# Side-chain changes in a minibinder against a Dehalococcoidia VOC domain-containing protein

The binder covers a largely hydrophobic patch of beta strands, bordered by polar loops, on a VOC domain-containing protein from a Dehalococcoidia bacterium.

Target sequence: MSEASMRGPVLILITEDITRAIEYYRDTLGFELANAKPEDDPTWCLLKRDDVRIMFLGQHEHGDEEDGHNHDDEGQDHQHAPGVNSLYFYPDNVDALWDQLKDKIEVEVPLQDMDYGMREFTIRDPNGYALNFGTPNGG

Starting binder, 77 residues: PEAAAAAFVKGGTAVVAAALLEEKSPDDPKPLAVEMKTVPLRPGKWSTARFRLRDDGVERTYEVSVNRNGLTIREVN

Predicted starting complex, target first:
Amino acid sequence: MSEASMRGPVLILITEDITRAIEYYRDTLGFELANAKPEDDPTWCLLKRDDVRIMFLGQHEHGDEEDGHNHDDEGQDHQHAPGVNSLYFYPDNVDALWDQLKDKIEVEVPLQDMDYGMREFTIRDPNGYALNFGTPNGG
Amino acid sequence: PEAAAAAFVKGGTAVVAAALLEEKSPDDPKPLAVEMKTVPLRPGKWSTARFRLRDDGVERTYEVSVNRNGLTIREVN
Repeated sequence: MSEASMRGPVLILITEDITRAIEYYRDTLGFELANAKPEDDPTWCLLKRDDVRIMFLGQHEHGDEEDGHNHDDEGQDHQHAPGVNSLYFYPDNVDALWDQLKDKIEVEVPLQDMDYGMREFTIRDPNGYALNFGTPNGG
Repeated sequence: PEAAAAAFVKGGTAVVAAALLEEKSPDDPKPLAVEMKTVPLRPGKWSTARFRLRDDGVERTYEVSVNRNGLTIREVN
């Protein structure tokens, strides 16, 4: 009776502030906190909502940063390719989600019909990730 | 254990993480080892860093390549 099943995926993201990430995703975006360790001052957490699972790994204040080299990203014009800082979610009702969130979040692109066939909005989370929420607009 | 990588791009750099995850719990993954580095991004090119992750006395070396649009990870000998 049982069929083979697939588990995952888990998105792995980086945050400077685990506690703030937990609070935003839980209290604003409706995720459930599934785990965070150490309990007092977590260095990672796992958040879940429906089929979406996100692990945040905490970036600590270590000074191994190399800034200012190679600014060729300045030479890229406004190409709309997905980046490593961008996520796409497929809510079952993007209009209802927009109505719930629009006054609570930093809106980057307001809800609209995109020319590639999606009804979509984009927000910026406190870590700097772009979160895209969309559904096909002919469905 | 399973290897995973993540990155966050800010300006001309990326914070890059490599992790070993517990294989037994794909629905509730647990990081067994994590290393993070800040990597300068190379215009029009991939930037690469090596990460050494230790779990239960076994060290594995991974090479993570990153640009503004993506990342890859592979184990190296």

Binder strands lie over target I12, I14, M55 and L57, while a binder loop reaches target W44, L46 and K48. All structures and binding outcomes here come from computation, not experiment. Each trial is compared with the parent, the best design up to that point, and changed positions always belong to the binder.

## 1. Position 15

With V to Y at position 15, predicted affinity falls sharply. The valine, in the second strand, rests against target I14 and Q59, whereas the tyrosine variant cannot be placed reliably. The ring is probably too large for this space.

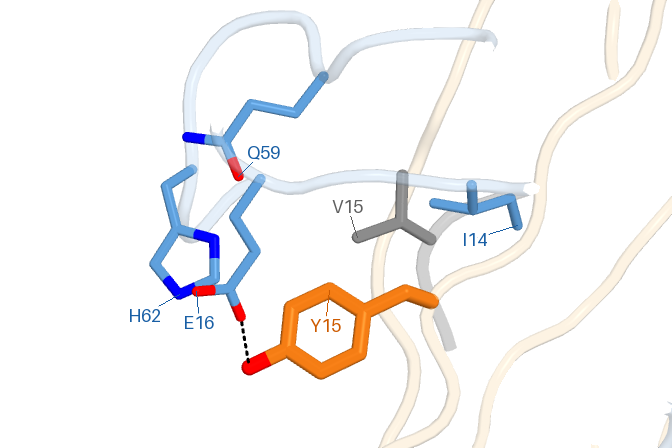
V to Y at position 15 near target I14, E16, Q59 and H62, with the old side chain gray, the new one orange and target residues blue. Each close-up shows one of several predicted models, with close polar atoms joined by dashes; the text goes by what most predictions agree on, which may be fewer bonds.

## 2. Positions 29, 43 and 68

Combining P to I at position 29, P to D at position 43 and R to A at position 68 gives a much poorer predicted binder. Among these loop residues, P29 nestles against target V10, L46 and M55, R68 makes a backbone hydrogen bond to target V84, and P43 has no lasting contact. No dependable complex emerges, and the blame cannot be assigned.

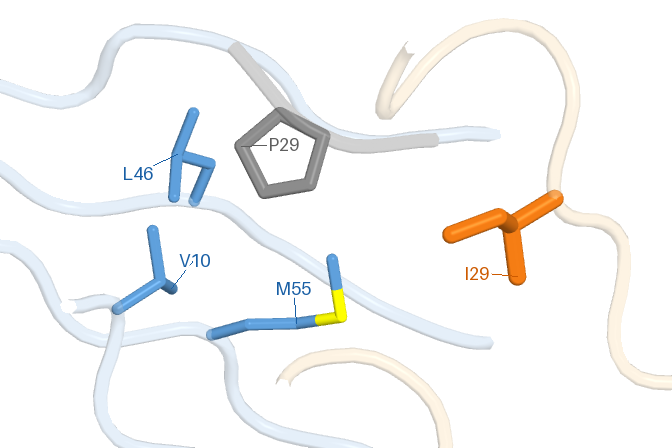
P to I at position 29, overlaid on the parent complex, with target V10, L46 and M55.

## 3. Position 17

A to L at position 17 makes the design far less likely to bind, by the model. The alanine's methyl group meets target I14 from the second strand. With leucine the placement becomes uncertain, suggesting too little room for a longer side chain.

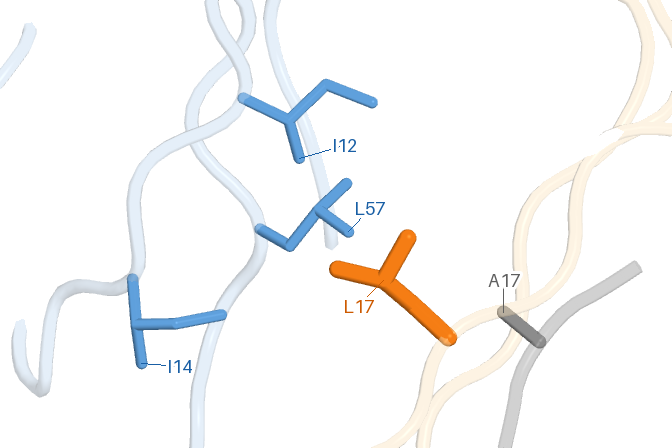
A to L at position 17, with target I12, I14 and L57.

## 4. Position 15

Predicted affinity rises with V to T at position 15. Threonine keeps valine's contacts with target I14 and Q59, and the binder settles a little differently. It has a similar branched shape, and its hydroxyl may suit the polar edge of the patch, although no new hydrogen bond appears. This design becomes the parent.

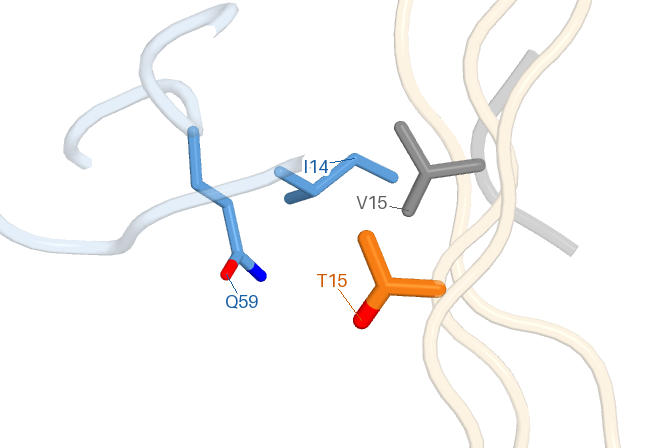
V to T at position 15, with target I14 and Q59.

## 5. Position 8

After F to V at position 8, the design is expected to be a much weaker binder. From the first strand, the phenylalanine ring lies against target N85, N127, G128 and Y129. The valine variant finds no convincing arrangement, perhaps because its side chain is too short to reach them.

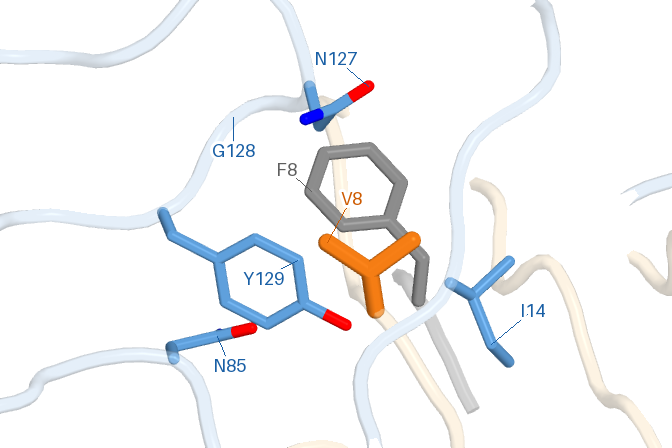
F to V at position 8, with target I14, N85, N127, G128 and Y129.

## 6. Positions 7, 38 and 48

Changing A to I at position 7, T to H at position 38 and T to N at position 48 lowers predicted affinity greatly. These strand residues only graze the target: A7 near I14 and V84, T38 near Q59 and E65, and T48 near D67. The variant has no trustworthy placement, and such light contacts do not explain why.

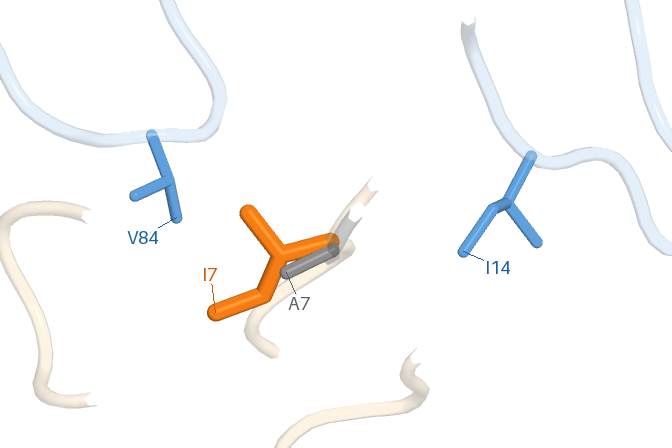
A to I at position 7, overlaid on the parent complex, with target I14 and V84.

## 7. Positions 8, 29 and 48

F to L at position 8, P to I at position 29 and T to S at position 48 yield a far poorer predicted binder, with no reliable complex. The set alters the ring beside target Y129, the proline against target L46 and M55, and a peripheral threonine. Both trials replacing P29 have fared badly, but neither isolates it.

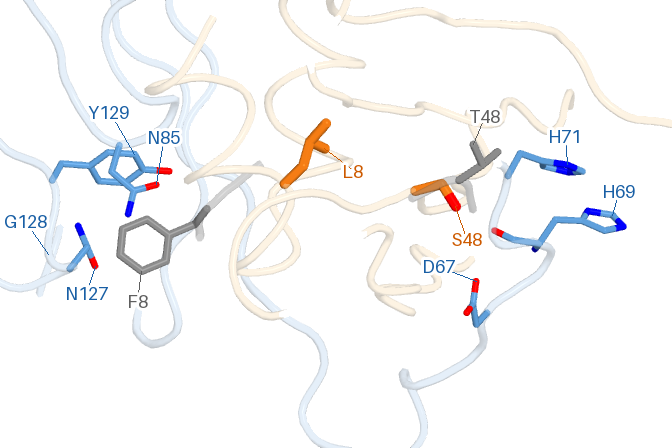
F to L at position 8 and T to S at position 48, overlaid on the parent complex, with target residues including D67, H69, N127 and Y129.

## 8. Positions 15, 29 and 45

Predicted affinity decreases steeply with T to V at position 15, P to I at position 29 and K to E at position 45. The binder's location becomes unclear. Valine at 15 is tolerated in the starting design, so suspicion falls on the others. Isoleucine removes proline's restraint on the loop, and glutamate could turn the parent's salt bridge between K45 and target D72 into repulsion.

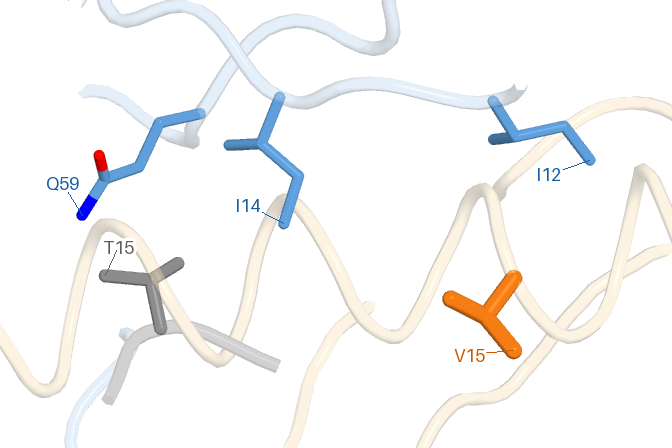
T to V at position 15, overlaid on the parent complex, with target I12, I14 and Q59.

## 9. Position 21

L to F at position 21 is expected to give a weaker binder. The leucine, in the second strand, touches target M55; the ring adds target I12, but the binder moves. Binder A17 and M36 pick up target L57 and E16 respectively, while T15 loses target I14 and Q59, and K30 loses target W44. The extra bulk seems to cost more than it gains.

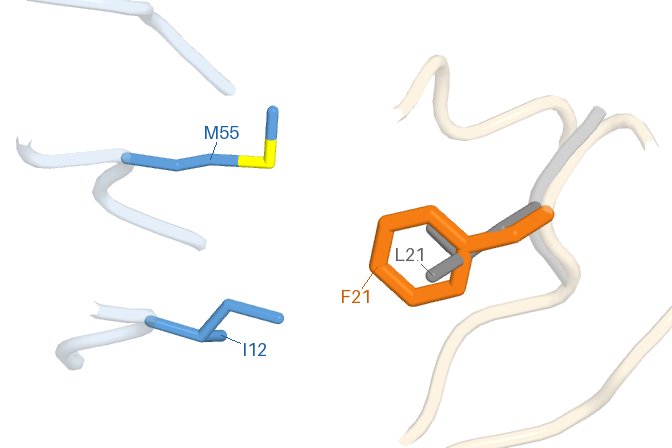
L to F at position 21, with the parent overlaid on the new complex, beside target I12 and M55.

## 10. Positions 6, 15 and 26

With A to L at position 6, T to K at position 15 and P to D at position 26, the design is much less likely to bind, by the model. In the parent, first-strand A6 sits against target I12 and I14, T15 also meets I14, and loop residue P26 has no persistent partner. The variant cannot be positioned with confidence. Crowding around target I14 is plausible, though no change is tested alone.

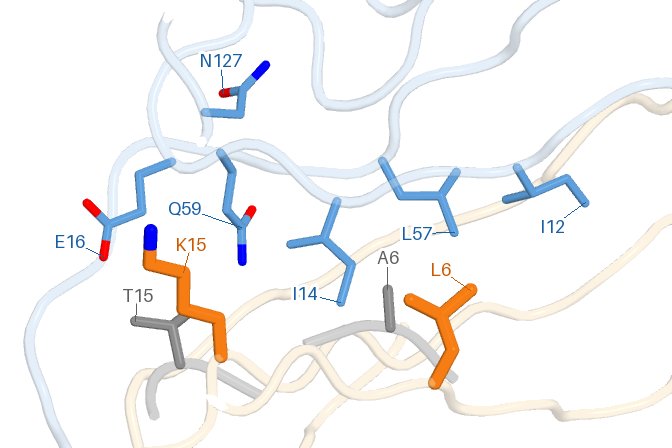
A to L at position 6 and T to K at position 15, with target residues including I12, I14, E16 and Q59.

## 11. Position 8

S replaces F at position 8, and predicted affinity falls a long way. Serine touches target I14 but gives up the ring's contacts with target N85, N127, G128 and Y129. Together with the valine result, this suggests the site needs a longer nonpolar side chain.

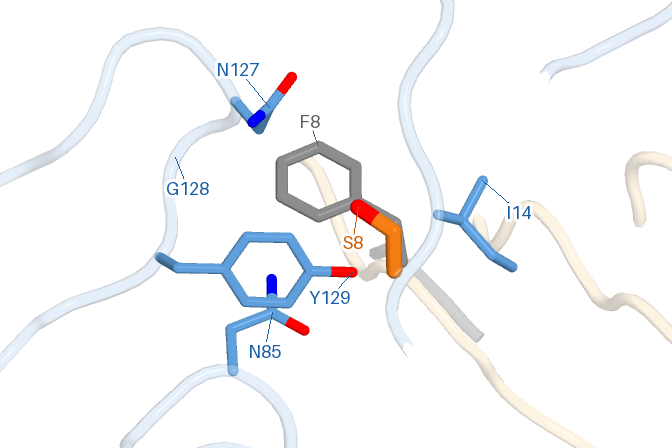
F to S at position 8, with target I14, N85, N127, G128 and Y129.

## 12. Positions 8, 34 and 74

F to L at position 8, V to W at position 34 and R to E at position 74 make a better predicted binder, which becomes the parent. Leucine retains target N127, G128 and Y129, exchanging N85 for I14. In the third strand, V34 meets only target L57, whereas tryptophan also spreads over T43, W44 and H60, hydrogen bonds to the G58 backbone, and forms a backbone hydrogen bond with H60. Position 74 has no stable contact either way.

Elsewhere, binder A7 gains a backbone hydrogen bond to target Y129, D27 a salt bridge to target R7, and P31 a contact with target L57, while T15 loses target Q59. Tryptophan's wider reach is an appealing explanation, but the credit belongs to the set. Leucine at 8 is evidently acceptable in this company.

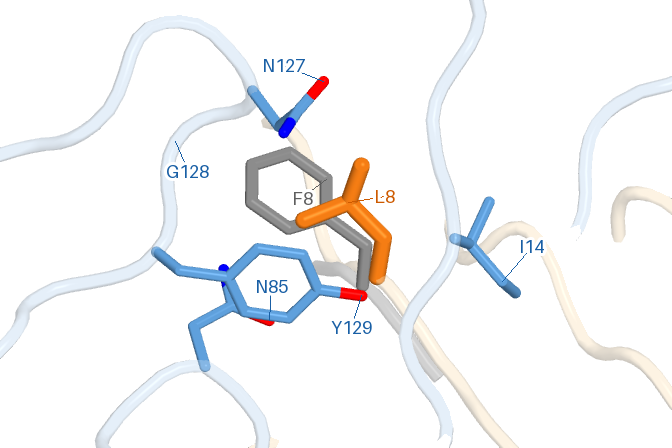
F to L at position 8, with target I14, N85, N127, G128 and Y129.

## 13. Positions 6, 36 and 47

Predicted affinity drops heavily on changing A to I at position 6, M to F at position 36 and S to F at position 47. In the parent's strands, A6 meets target I12 and I14, flexible M36 lies along target I14, L57, G58 and Q59, and S47 hydrogen bonds to target N70. No credible complex remains; added bulk or the missing hydroxyl could be responsible.

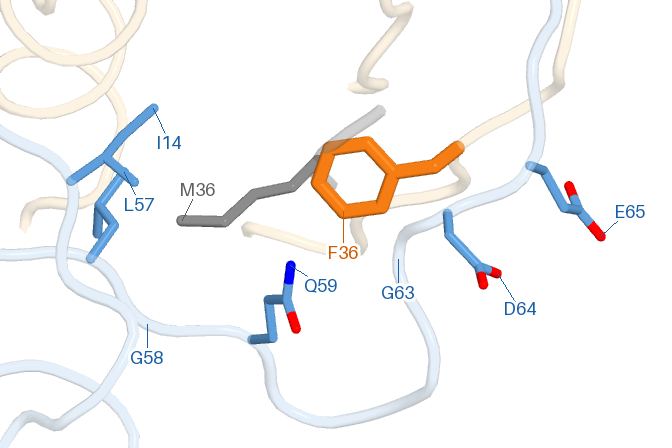
M to F at position 36, overlaid on the parent complex, with target residues including I14, L57, G58 and Q59.

## 14. Positions 40, 44 and 68

P to K at position 40, G to Q at position 44 and R to S at position 68 produce a much poorer predicted binder, of uncertain placement. Binder P40 and G44 merely brush the acidic target loop around N70 and D73, and R68 bonds to target V84 through its backbone. These contacts explain little, though replacing proline and glycine may disturb the binder's own shape.

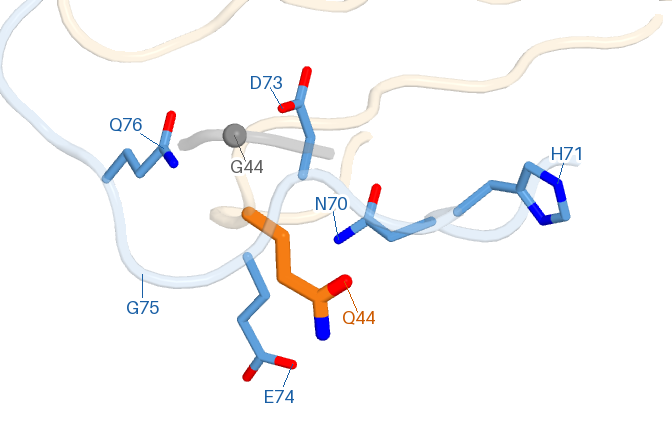
G to Q at position 44, overlaid on the parent complex, with target residues including N70, D73 and E74.

## 15. Position 49

A to V at position 49 leaves the design far less likely to bind, by the model. This fourth-strand alanine only skims target D67 and G68, yet the valine variant has no well-defined position on the target. The contacts do not account for so large an effect.

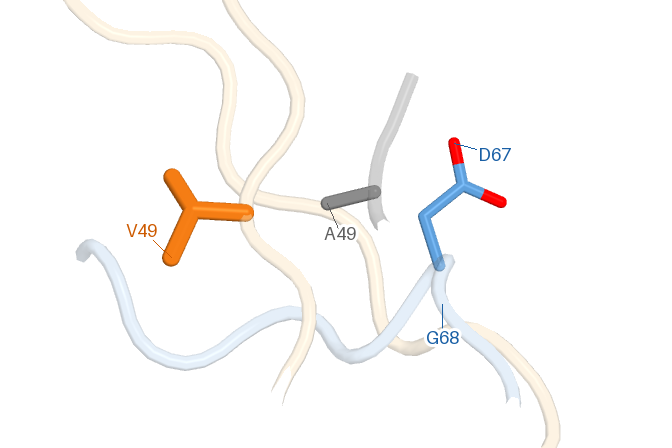
A to V at position 49, overlaid on the parent complex, with target D67 and G68.

## 16. Position 42

With R to H at position 42, the design is expected to be a far weaker binder. The arginine reaches from a loop to target N70, and the histidine variant cannot be placed dependably. Arginine's length and positive charge may suit this acidic stretch of target, though its only steady contact is with N70.

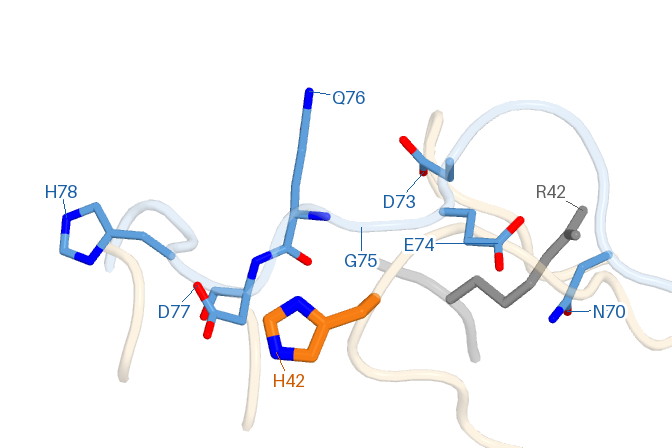
R to H at position 42, overlaid on the parent complex, with target residues including N70, D73, E74 and D77.

## 17. Position 19

A to I at position 19 increases predicted affinity. The second-strand alanine hardly reaches target L57, while isoleucine sits against it, probably filling spare hydrophobic space with a side chain well suited to strands. The binder repositions, losing the contacts of L8 with target I14 and K45 with target D72, and a salt bridge from D27 to target R53. This design is the new parent.

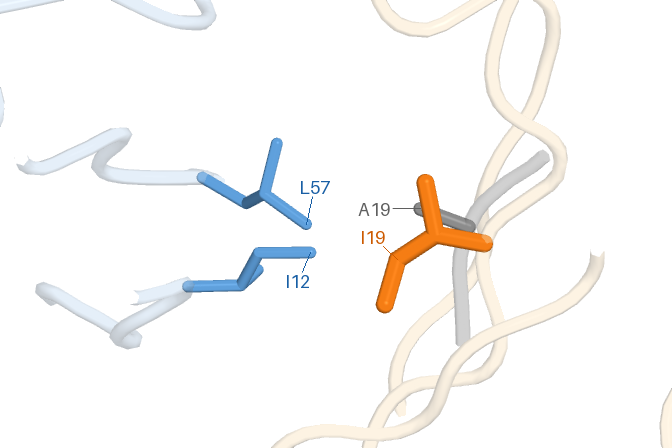
A to I at position 19, with target I12 and L57.

## 18. Position 34

W to Y at position 34 leaves predicted affinity about the same. Tryptophan contacts target T43, L57 and H60; tyrosine keeps L57, loses H60 and hydrogen bonds to the backbones of target T43 and G58. Those bonds may offset the smaller ring. The parent is retained.

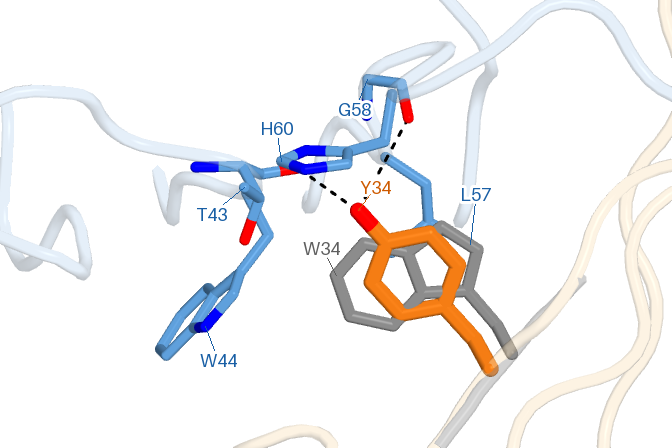
W to Y at position 34, with target T43, W44, L57, G58 and H60.

## What the predictions favor

The best design comes from trial 17 and is a far better predicted binder than the start. It carries F to L at position 8, V to T at position 15, A to I at position 19, V to W at position 34 and R to E at position 74.

Final sequence: PEAAAAALVKGGTATVAAILLEEKSPDDPKPLAWEMKTVPLRPGKWSTARFRLRDDGVERTYEVSVNRNGLTIEEVN

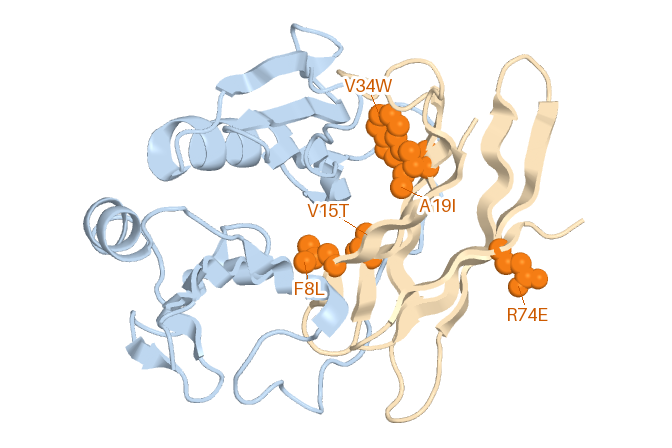
The final complex, with the target pale blue, the binder pale orange and side chains that differ from the start as orange spheres.

The predictions favor compact binder residues around target I12 and I14: threonine at 15 and alanine at 17, with alanine also retained at 6. Target L57 accommodates more bulk, from isoleucine at 19, methionine at 36 and tryptophan or tyrosine at 34. Position 8 suits leucine or phenylalanine against target Y129, and position 21 prefers leucine to phenylalanine against target M55.

The modelled interface also rests on binder P29 and P31 against the target's W44, L46 and M55 patch, on backbone hydrogen bonds from binder A7, V9 and R68, and on salt bridges from binder K10, D27 and D28 to target E16, R7 and K48 respectively. Most of these are not tested individually.

The predictions argue against bulky side chains at 15 and 17, short ones at 8, histidine at 42 and valine at 49. Replacing P29 also calls for caution, although it is only ever changed alongside other residues.